# Designing a minibinder against a hemerythrin-like protein

A tryptophan, with a tyrosine beside it, marks one edge of a helical surface on a hemerythrin-like domain-containing protein from the Bacteroidota/Chlorobiota group. The rest of the site mixes leucines and alanines with charged, mostly acidic, side chains. A 71-residue minibinder meets this surface chiefly through its helices 1 and 4.

Target sequence: MKNKEIFSLKVKQSESPISFFEEEYSRMTDMAAALDELYWDIEKEGINTHVIKTINETVNGFYNELSALFKMEEDILFKELKQAMPEKGLADALINENANILLLFDALKNIFSENDEIRKEKDLLQAEMIALADLLQRDAVKKNNMLVHEINILLPRQKLEEMRTKLKNGQFVHA

Starting binder: MTERQKQVLYVIVKDLLSQSGNEEKFEDVMNDFENGADPDEIIKKYFGDVDNERMVDTLLKLLKKFKKERQ

Here is the predicted structure of the unmutated complex.
């Protein structure tokens, strides 16, 4: 099932916009754990064709999932956050953190496109994987706190339903 | 360092400084590194109060790698 189809199914199955994002942030924690596991696979097995293929497939999959999630966040969730708290910089800070996460994913992807360099780049690869795992974990916690302490409290039920409708439509209206 | 390596390093340095509330020290860290300061001394000076040993150790390894590549 393609990422767009999986994401659409998750939105349809979620009871509310808040529970949808909570589930996505739990998924981000799982991504962090998976990257940490791949770090240890490199420690145990070294750089080999199987390990490289597994990491490359995993990184590309997570990048695609997070790109879609971050677009929905920035177009819908963080827009509501900014409207509810116009004098606070929280929405802009979260957008900046999204960009940093995607920058690290992009850096990982580029290591794999330079195959002759990959074995010389073990330390860089592992450093980027650990940094990415740390950022994902900390970002998931921060965003869950934002859901619980800001969105859940500040947005009336009508706004949450408008958000749910936008989530269902917005992720597949344009390509 | 390539532009990409700089961007990765910047993200990691900014993130670790933010964990201890020292975001304002970013330029000082990067100036010290560009001026050839010892990576171990950079960690001690700017990251001694960061409660994230694994990431601090990761930054140290990167600083040492990039310094060695400049030689």
């Amino acid at each position: 099932m393609k990422n767009k189809e999986i994401f659409s199914l998750k939105v349809k199955q979620s009871e509310s916009p808040i529970s949808f994002f909570e589930e996505e942030y739990s998924r981000m924690t799982d991504m962090a754990a998976a990257l940490d596991e791949l770090y240890w696979d490199i420690e145990k097995e070294g750089i080999n064709t199987h390990v490289i293929k597994t990491i490359n497939e995993t990184v590309n999959g997570f990048y695609n999932e997070l790109s879609a999630l971050f677009k929905m966040e920035e177009d819908i969730l963080f827009k509501e956050l900014k409207q509810a708290m116009p004098e606070k910089g929280l929405a802009d800070a979260l957008i900046n953190e999204n960009a940093n996460i995607l920058l690290l994913f992009d850096a990982l992807k580029n290591i794999f496109s330079e195959n002759d360099e990959i074995r010389k780049e073990k330390d860089l690869l592992q450093a980027e994987m650990i940094a990415l795992a740390d950022l994902l974990q900390r970002d998931a916690v921060k965003k869950n706190n934002m859901l619980v302490h800001e969105i859940n409290i500040l947005l009336p039920r009508q706004k949450l339903e408008e958000m749910r409708t936008k989530l269902k439509n917005g992720q597949f209206v344009h390509a | 360092m390539t532009e990409r390596q700089k961007q990765v390093l910047y993200v990691i340095v900014k993130d670790l400084l933010s964990q201890s509330g020292n975001e304002e020290k970013f330029e000082d860290v990067m100036n010290d590194f560009e001026n050839g300061a010892d990576p171990d001394e950079i960690i001690k000076k700017y990251f001694g109060d960061v409660d994230n040993e694994r990431m601090v150790d990761t930054l140290l390894k990167l600083l040492k790698k990039f310094k060695k590549e400049r030689q």

All structures and binding effects here are computed estimates that experiments would have to confirm. Every substitution is in the binder, and each mutant is built from and compared with the template, the best design so far.

## Q5M, D15A and D40E

Does this mutant gain or lose affinity for the target?

Prediction: Neither; affinity is about unchanged.

On helix 1, D15 forms a salt bridge with target R138 but sits near the like-charged D134. Alanine removes both attraction and repulsion, which may offset each other. M5 only grazes the target, and the binder's E40, on helix 3, stays clear. The template stands.

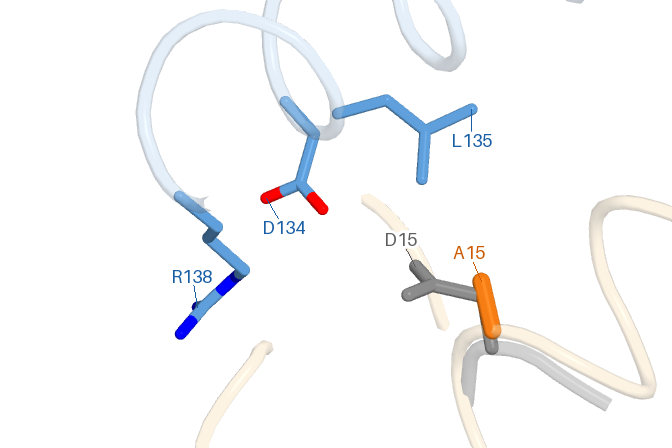
D15A near target D134, L135 and R138, with the old side chain gray, the new one orange and target residues blue. Each close-up shows one of several predicted models, with close polar atoms joined by dashes; a bond that most other predictions lack is treated as absent in the text.

## V11L, Q19H and R54M

Do these substitutions make a better or a worse binder?

Prediction: A worse binder.

On helix 4, methionine trades R54's salt bridge with target D36 for contact with Y39 and W40. On helix 1, L11 reaches target A131 but leaves N100 and L103, while H19 preserves the hydrogen bond to D134. Either loss could matter, and nothing is kept.

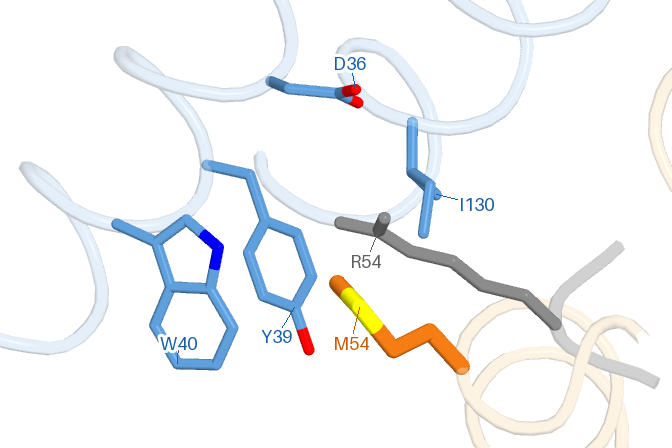
R54M beside target D36, Y39, W40 and I130.

## I12L and R54H

Is this mutant a worse binder than the template?

Prediction: Yes, it binds far worse.

H54 hydrogen-bonds to target Y39 and touches W40, but the shorter, mostly neutral side chain loses the D36 salt bridge. On helix 1, L12 only brushes target A131, where isoleucine sat snugly. Both may contribute, and both are dropped.

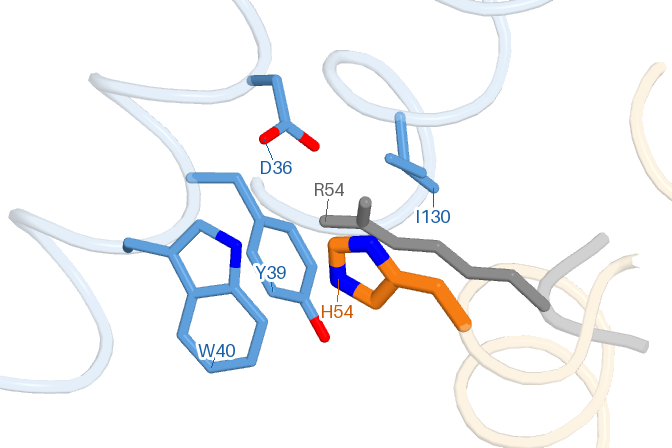
R54H with target D36, Y39, W40 and I130.

## R4L

Does R4L improve binding?

Prediction: No; binding is neither better nor worse.

Near the start of helix 1, arginine lies against target A107. Leucine holds that contact and adds N110, so the positive charge appears dispensable. With no gain, the template stays.

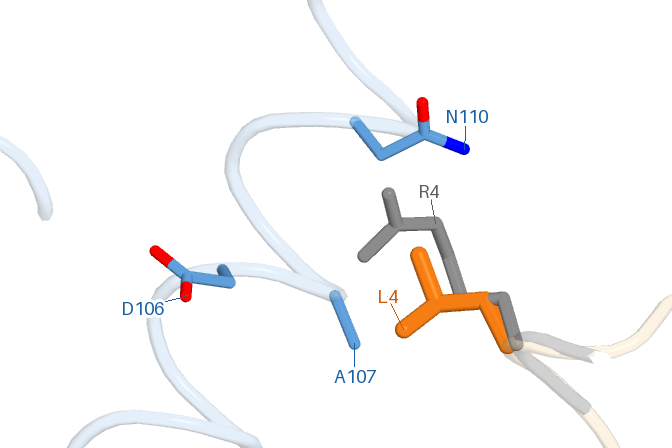
R4L near target D106, A107 and N110.

## R4K, S18G and N52P

How does this mutant bind compared with the template?

Prediction: It binds much more weakly.

In the binder's loop, proline removes N52's hydrogen bond to target D134. K4 slips off target A107 and only skims D106 and N110. Position 18 has no lasting contact either way, though glycine may loosen helix 1. The causes cannot be separated, and all three are discarded.

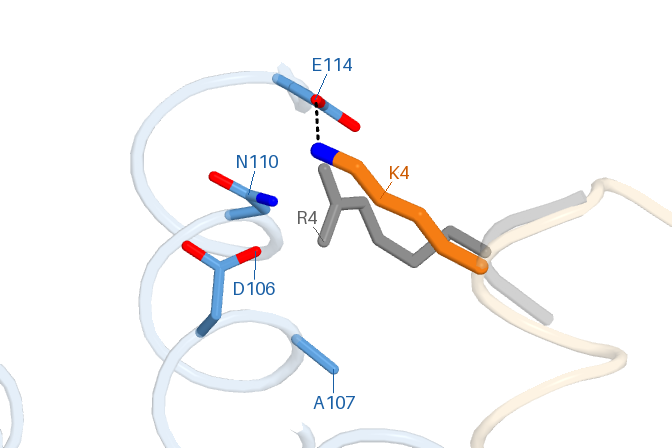
R4K among target D106, A107, N110 and E114.

## V8L and R54A

Is this a stronger binder than the template, or a weaker one?

Prediction: A weaker one.

On helix 1, L8 keeps valine's contacts with target L104 and E128 and adds L124 and A127. Alanine at 54, however, loses the D36 bridge and most of the contact with I130. Every mutant replacing R54 has fared worse, which suggests that the bridge matters, though each carries other substitutions. The template is unchanged.

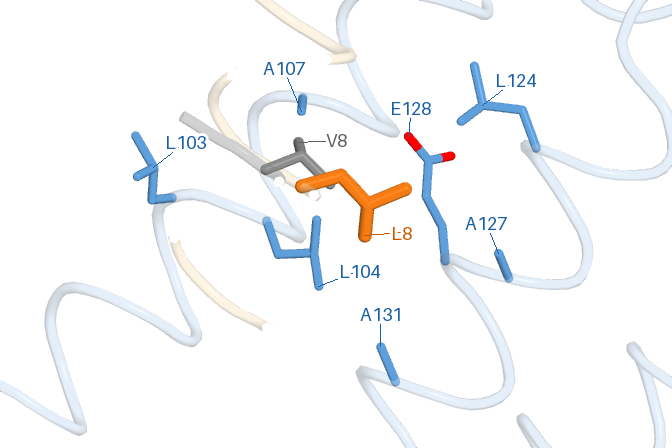
V8L facing target L104, L124, A127 and E128.

## V11T, Q19L and M55R

Is affinity gained or lost with these three?

Prediction: It is lost, by a large margin.

On helix 4, M55 covers target I130, A131 and D134. Arginine forms salt bridges with D36 and D134 but leaves A131. Meanwhile, L19 gives up the hydrogen bond to target D134, and polar T11 withdraws from N100 and L103. The new bridges apparently cannot compensate, and the mutant is set aside.

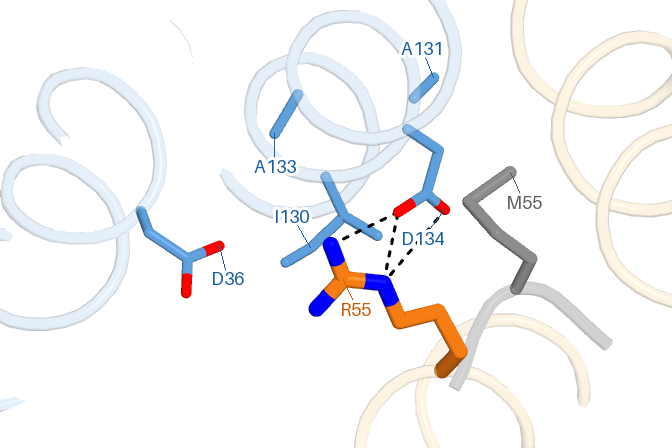
M55R with target D36, I130, A131 and D134.

## M55K

Does lysine alone at 55 make the binder better or worse?

Prediction: Worse.

K55 forms a salt bridge with target D134, but it approaches the positive R138 and abandons I130 and A131. Methionine's flexible, nonpolar chain seems to suit this patch better than a charged one, so M55 stays.

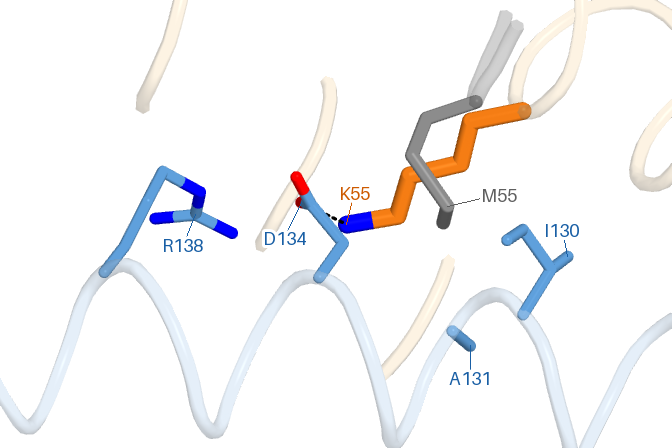
M55K near target I130, A131, D134 and R138.

## V8Y, Q19W and N52Y

Does this aromatic mutant bind worse than the template?

Prediction: Yes, it binds worse.

Y8 hydrogen-bonds to the backbone of target L104 and reaches L108, and Y52 retains a hydrogen bond to D134. W19 rests against target R138 but loses glutamine's bond to D134. That loss, or the bulk of the rings, may be responsible. None is adopted.

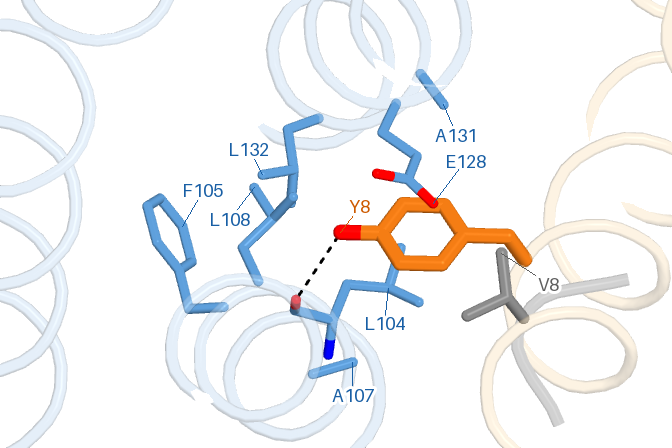
V8Y beside target L104, L108 and E128.

## V8I

Is V8I an improvement?

Prediction: No; it binds about as well as the template.

Isoleucine, branched like valine, keeps target L104 and E128 while extending to A107 and L124. The extra carbon fits but brings no evident benefit, and V8 remains.

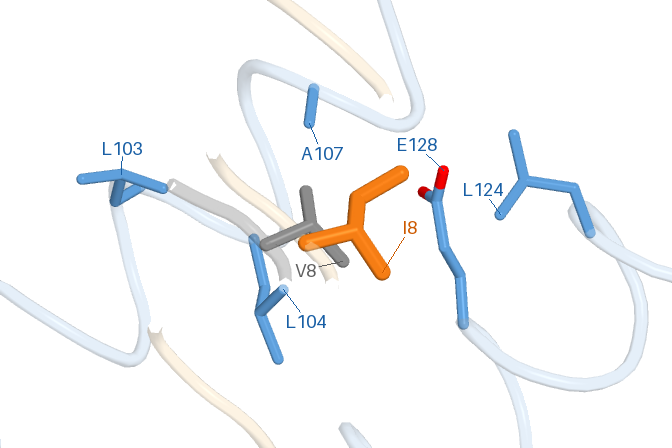
V8I among target L104, A107, L124 and E128.

## V8L and K65H

How does this pair compare with the template?

Prediction: It binds more weakly.

On helix 4, histidine loses K65's salt bridge to target E121. L8 touches target L124 but this time lets go of L104. Either change could explain the result, and neither is carried forward.

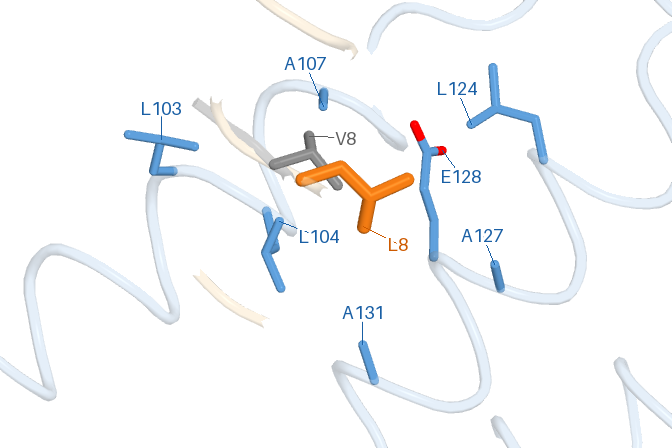
V8L with target L104, L124 and E128.

## M55E

Which describes M55E, a stronger binder or a weaker one?

Prediction: A weaker one.

Glutamate puts a negative charge beside target D134 and loses I130. Since both charges fare worse here as single substitutions, the position probably favors an uncharged, hydrophobic side chain. Methionine is retained.

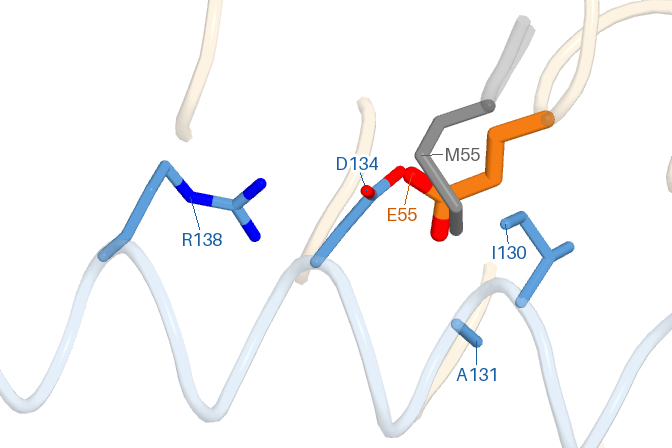
M55E near target I130, A131, D134 and R138.

## T58A and K61F

Does this mutant gain or lose affinity?

Prediction: It gains affinity.

On helix 4, K61 has no stable partner, whereas phenylalanine settles against target D123 and L124. The smaller A58 still meets target A127, and the binder's K65 now touches L124 too. Covering that leucine with a ring is a plausible source of the gain, although neither substitution is tested alone. This mutant becomes the template.

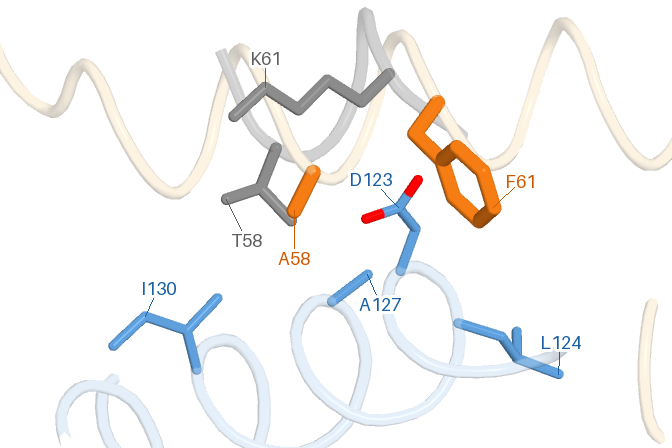
T58A and K61F facing target D123, L124, A127 and I130.

## K14Q

Is the binder better or worse with K14Q?

Prediction: Neither; it stays comparable.

On helix 1, K14 makes no persistent contact, and glutamine only brushes target N100. The position seems peripheral, and lysine stays.

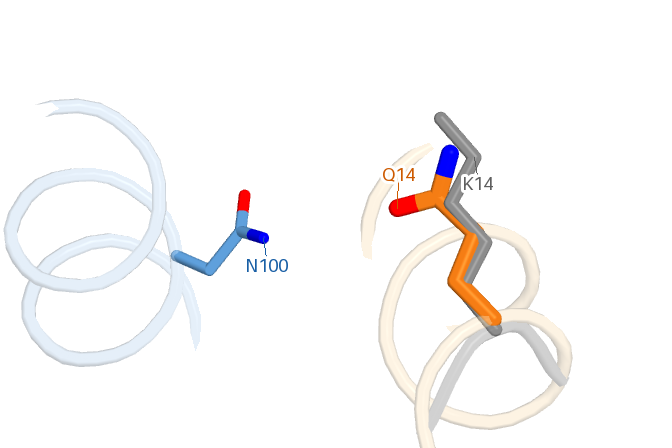
K14Q near target N100.

## F26L

Does F26L leave the design binding worse than the template?

Prediction: No, it binds better.

Position 26, on helix 2, engages the target with neither side chain, and elsewhere the binder's R4 eases away from target A107. The contacts do not explain the gain, which might come from the binder's own packing. L26 joins the template.

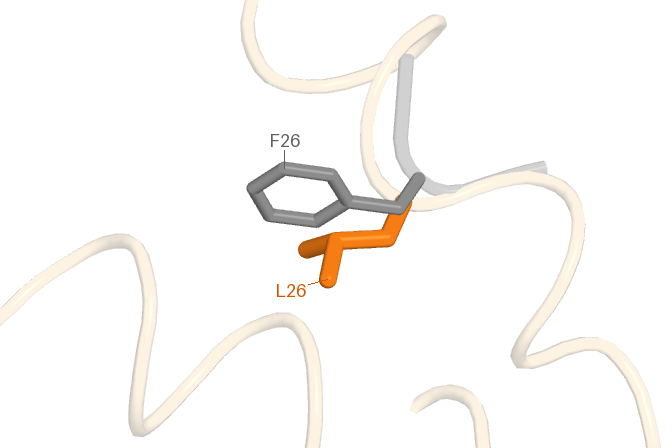
F26L, with no target residue close enough to be drawn.

## R4Q, Y10E and E27D

Do these substitutions improve binding?

Prediction: No; binding is about the same.

In this template, R4 only skims the target. Glutamine restores contact with target A107 and hydrogen-bonds to N110. Binder positions 10, on helix 1, and 27, on helix 2, stay out of the interface. The new bond comes with no net gain, so the template holds.

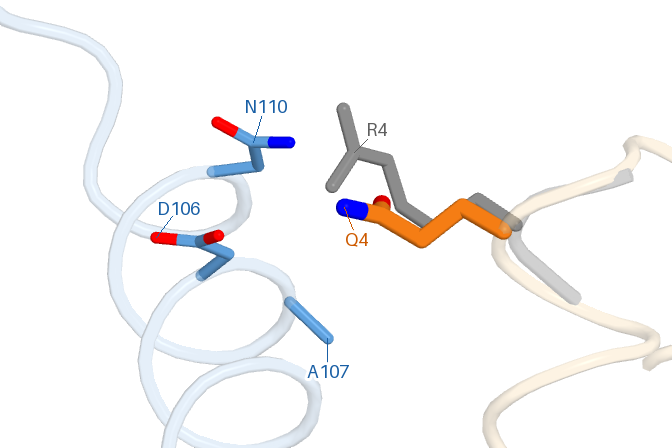
R4Q beside target D106, A107 and N110.

## R4Q, D15A and E27D

How does this combination bind relative to the template?

Prediction: It binds more tightly.

Q4 again meets target A107 and N110, and D27 stays clear. In this template, D15 lies near target D134 without its earlier bridge to R138, so alanine may relieve a repulsion at little cost. The binder's A58, F61 and F66 gain contacts, while R54 leaves target Y39 and W40, and M55 leaves I130. This mutant differs from the previous one at both 10 and 15, so D15A cannot take sole credit. All three substitutions are kept.

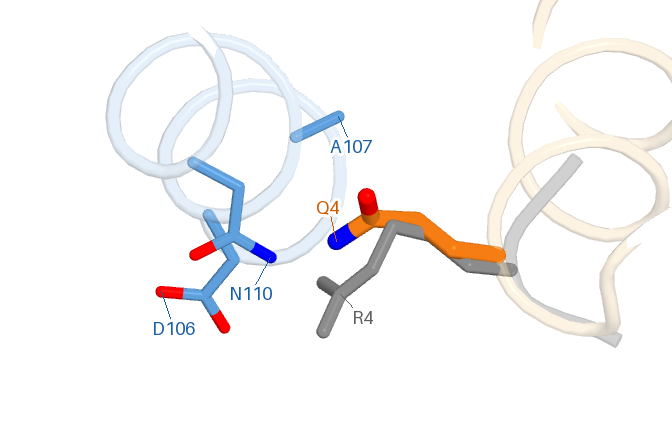
R4Q with target D106, A107 and N110.

## The best design

The best design carries R4Q, D15A, F26L, E27D, T58A and K61F. It is predicted to bind far better than the starting binder, with a confidently modelled interface.

Final sequence: MTEQQKQVLYVIVKALLSQSGNEEKLDDVMNDFENGADPDEIIKKYFGDVDNERMVDALLFLLKKFKKERQ

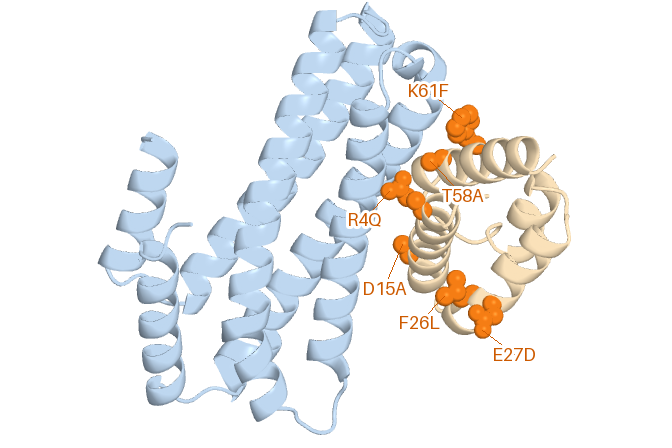
The final complex, with the target pale blue, the binder pale orange and side chains that differ from the start as orange spheres.

## What this target wants

The predictions favor a hydrophobic center made of modestly sized side chains. On binder helix 1, V8, V11 and I12 cover target L103, L104 and A131, with isoleucine also tolerated at 8. On helix 4, they favor methionine at 55 over A131, and alanine at 58 together with phenylalanine at 61, covering A127, I130 and L124.

Around that center, the favored designs keep complementary polar partners: binder R54 for target D36, K65 for E121, and Q19 and N52 for D134. Evidence for these comes only from combined substitutions. Away from the interface, leucine is favored over phenylalanine at binder position 26, while position 4 accepts several kinds of side chain.

The predictions argue against a charge at binder position 55, against trading the R54 salt bridge for contact with the target's aromatic pair and, more tentatively, against an unpaired acid near target D134.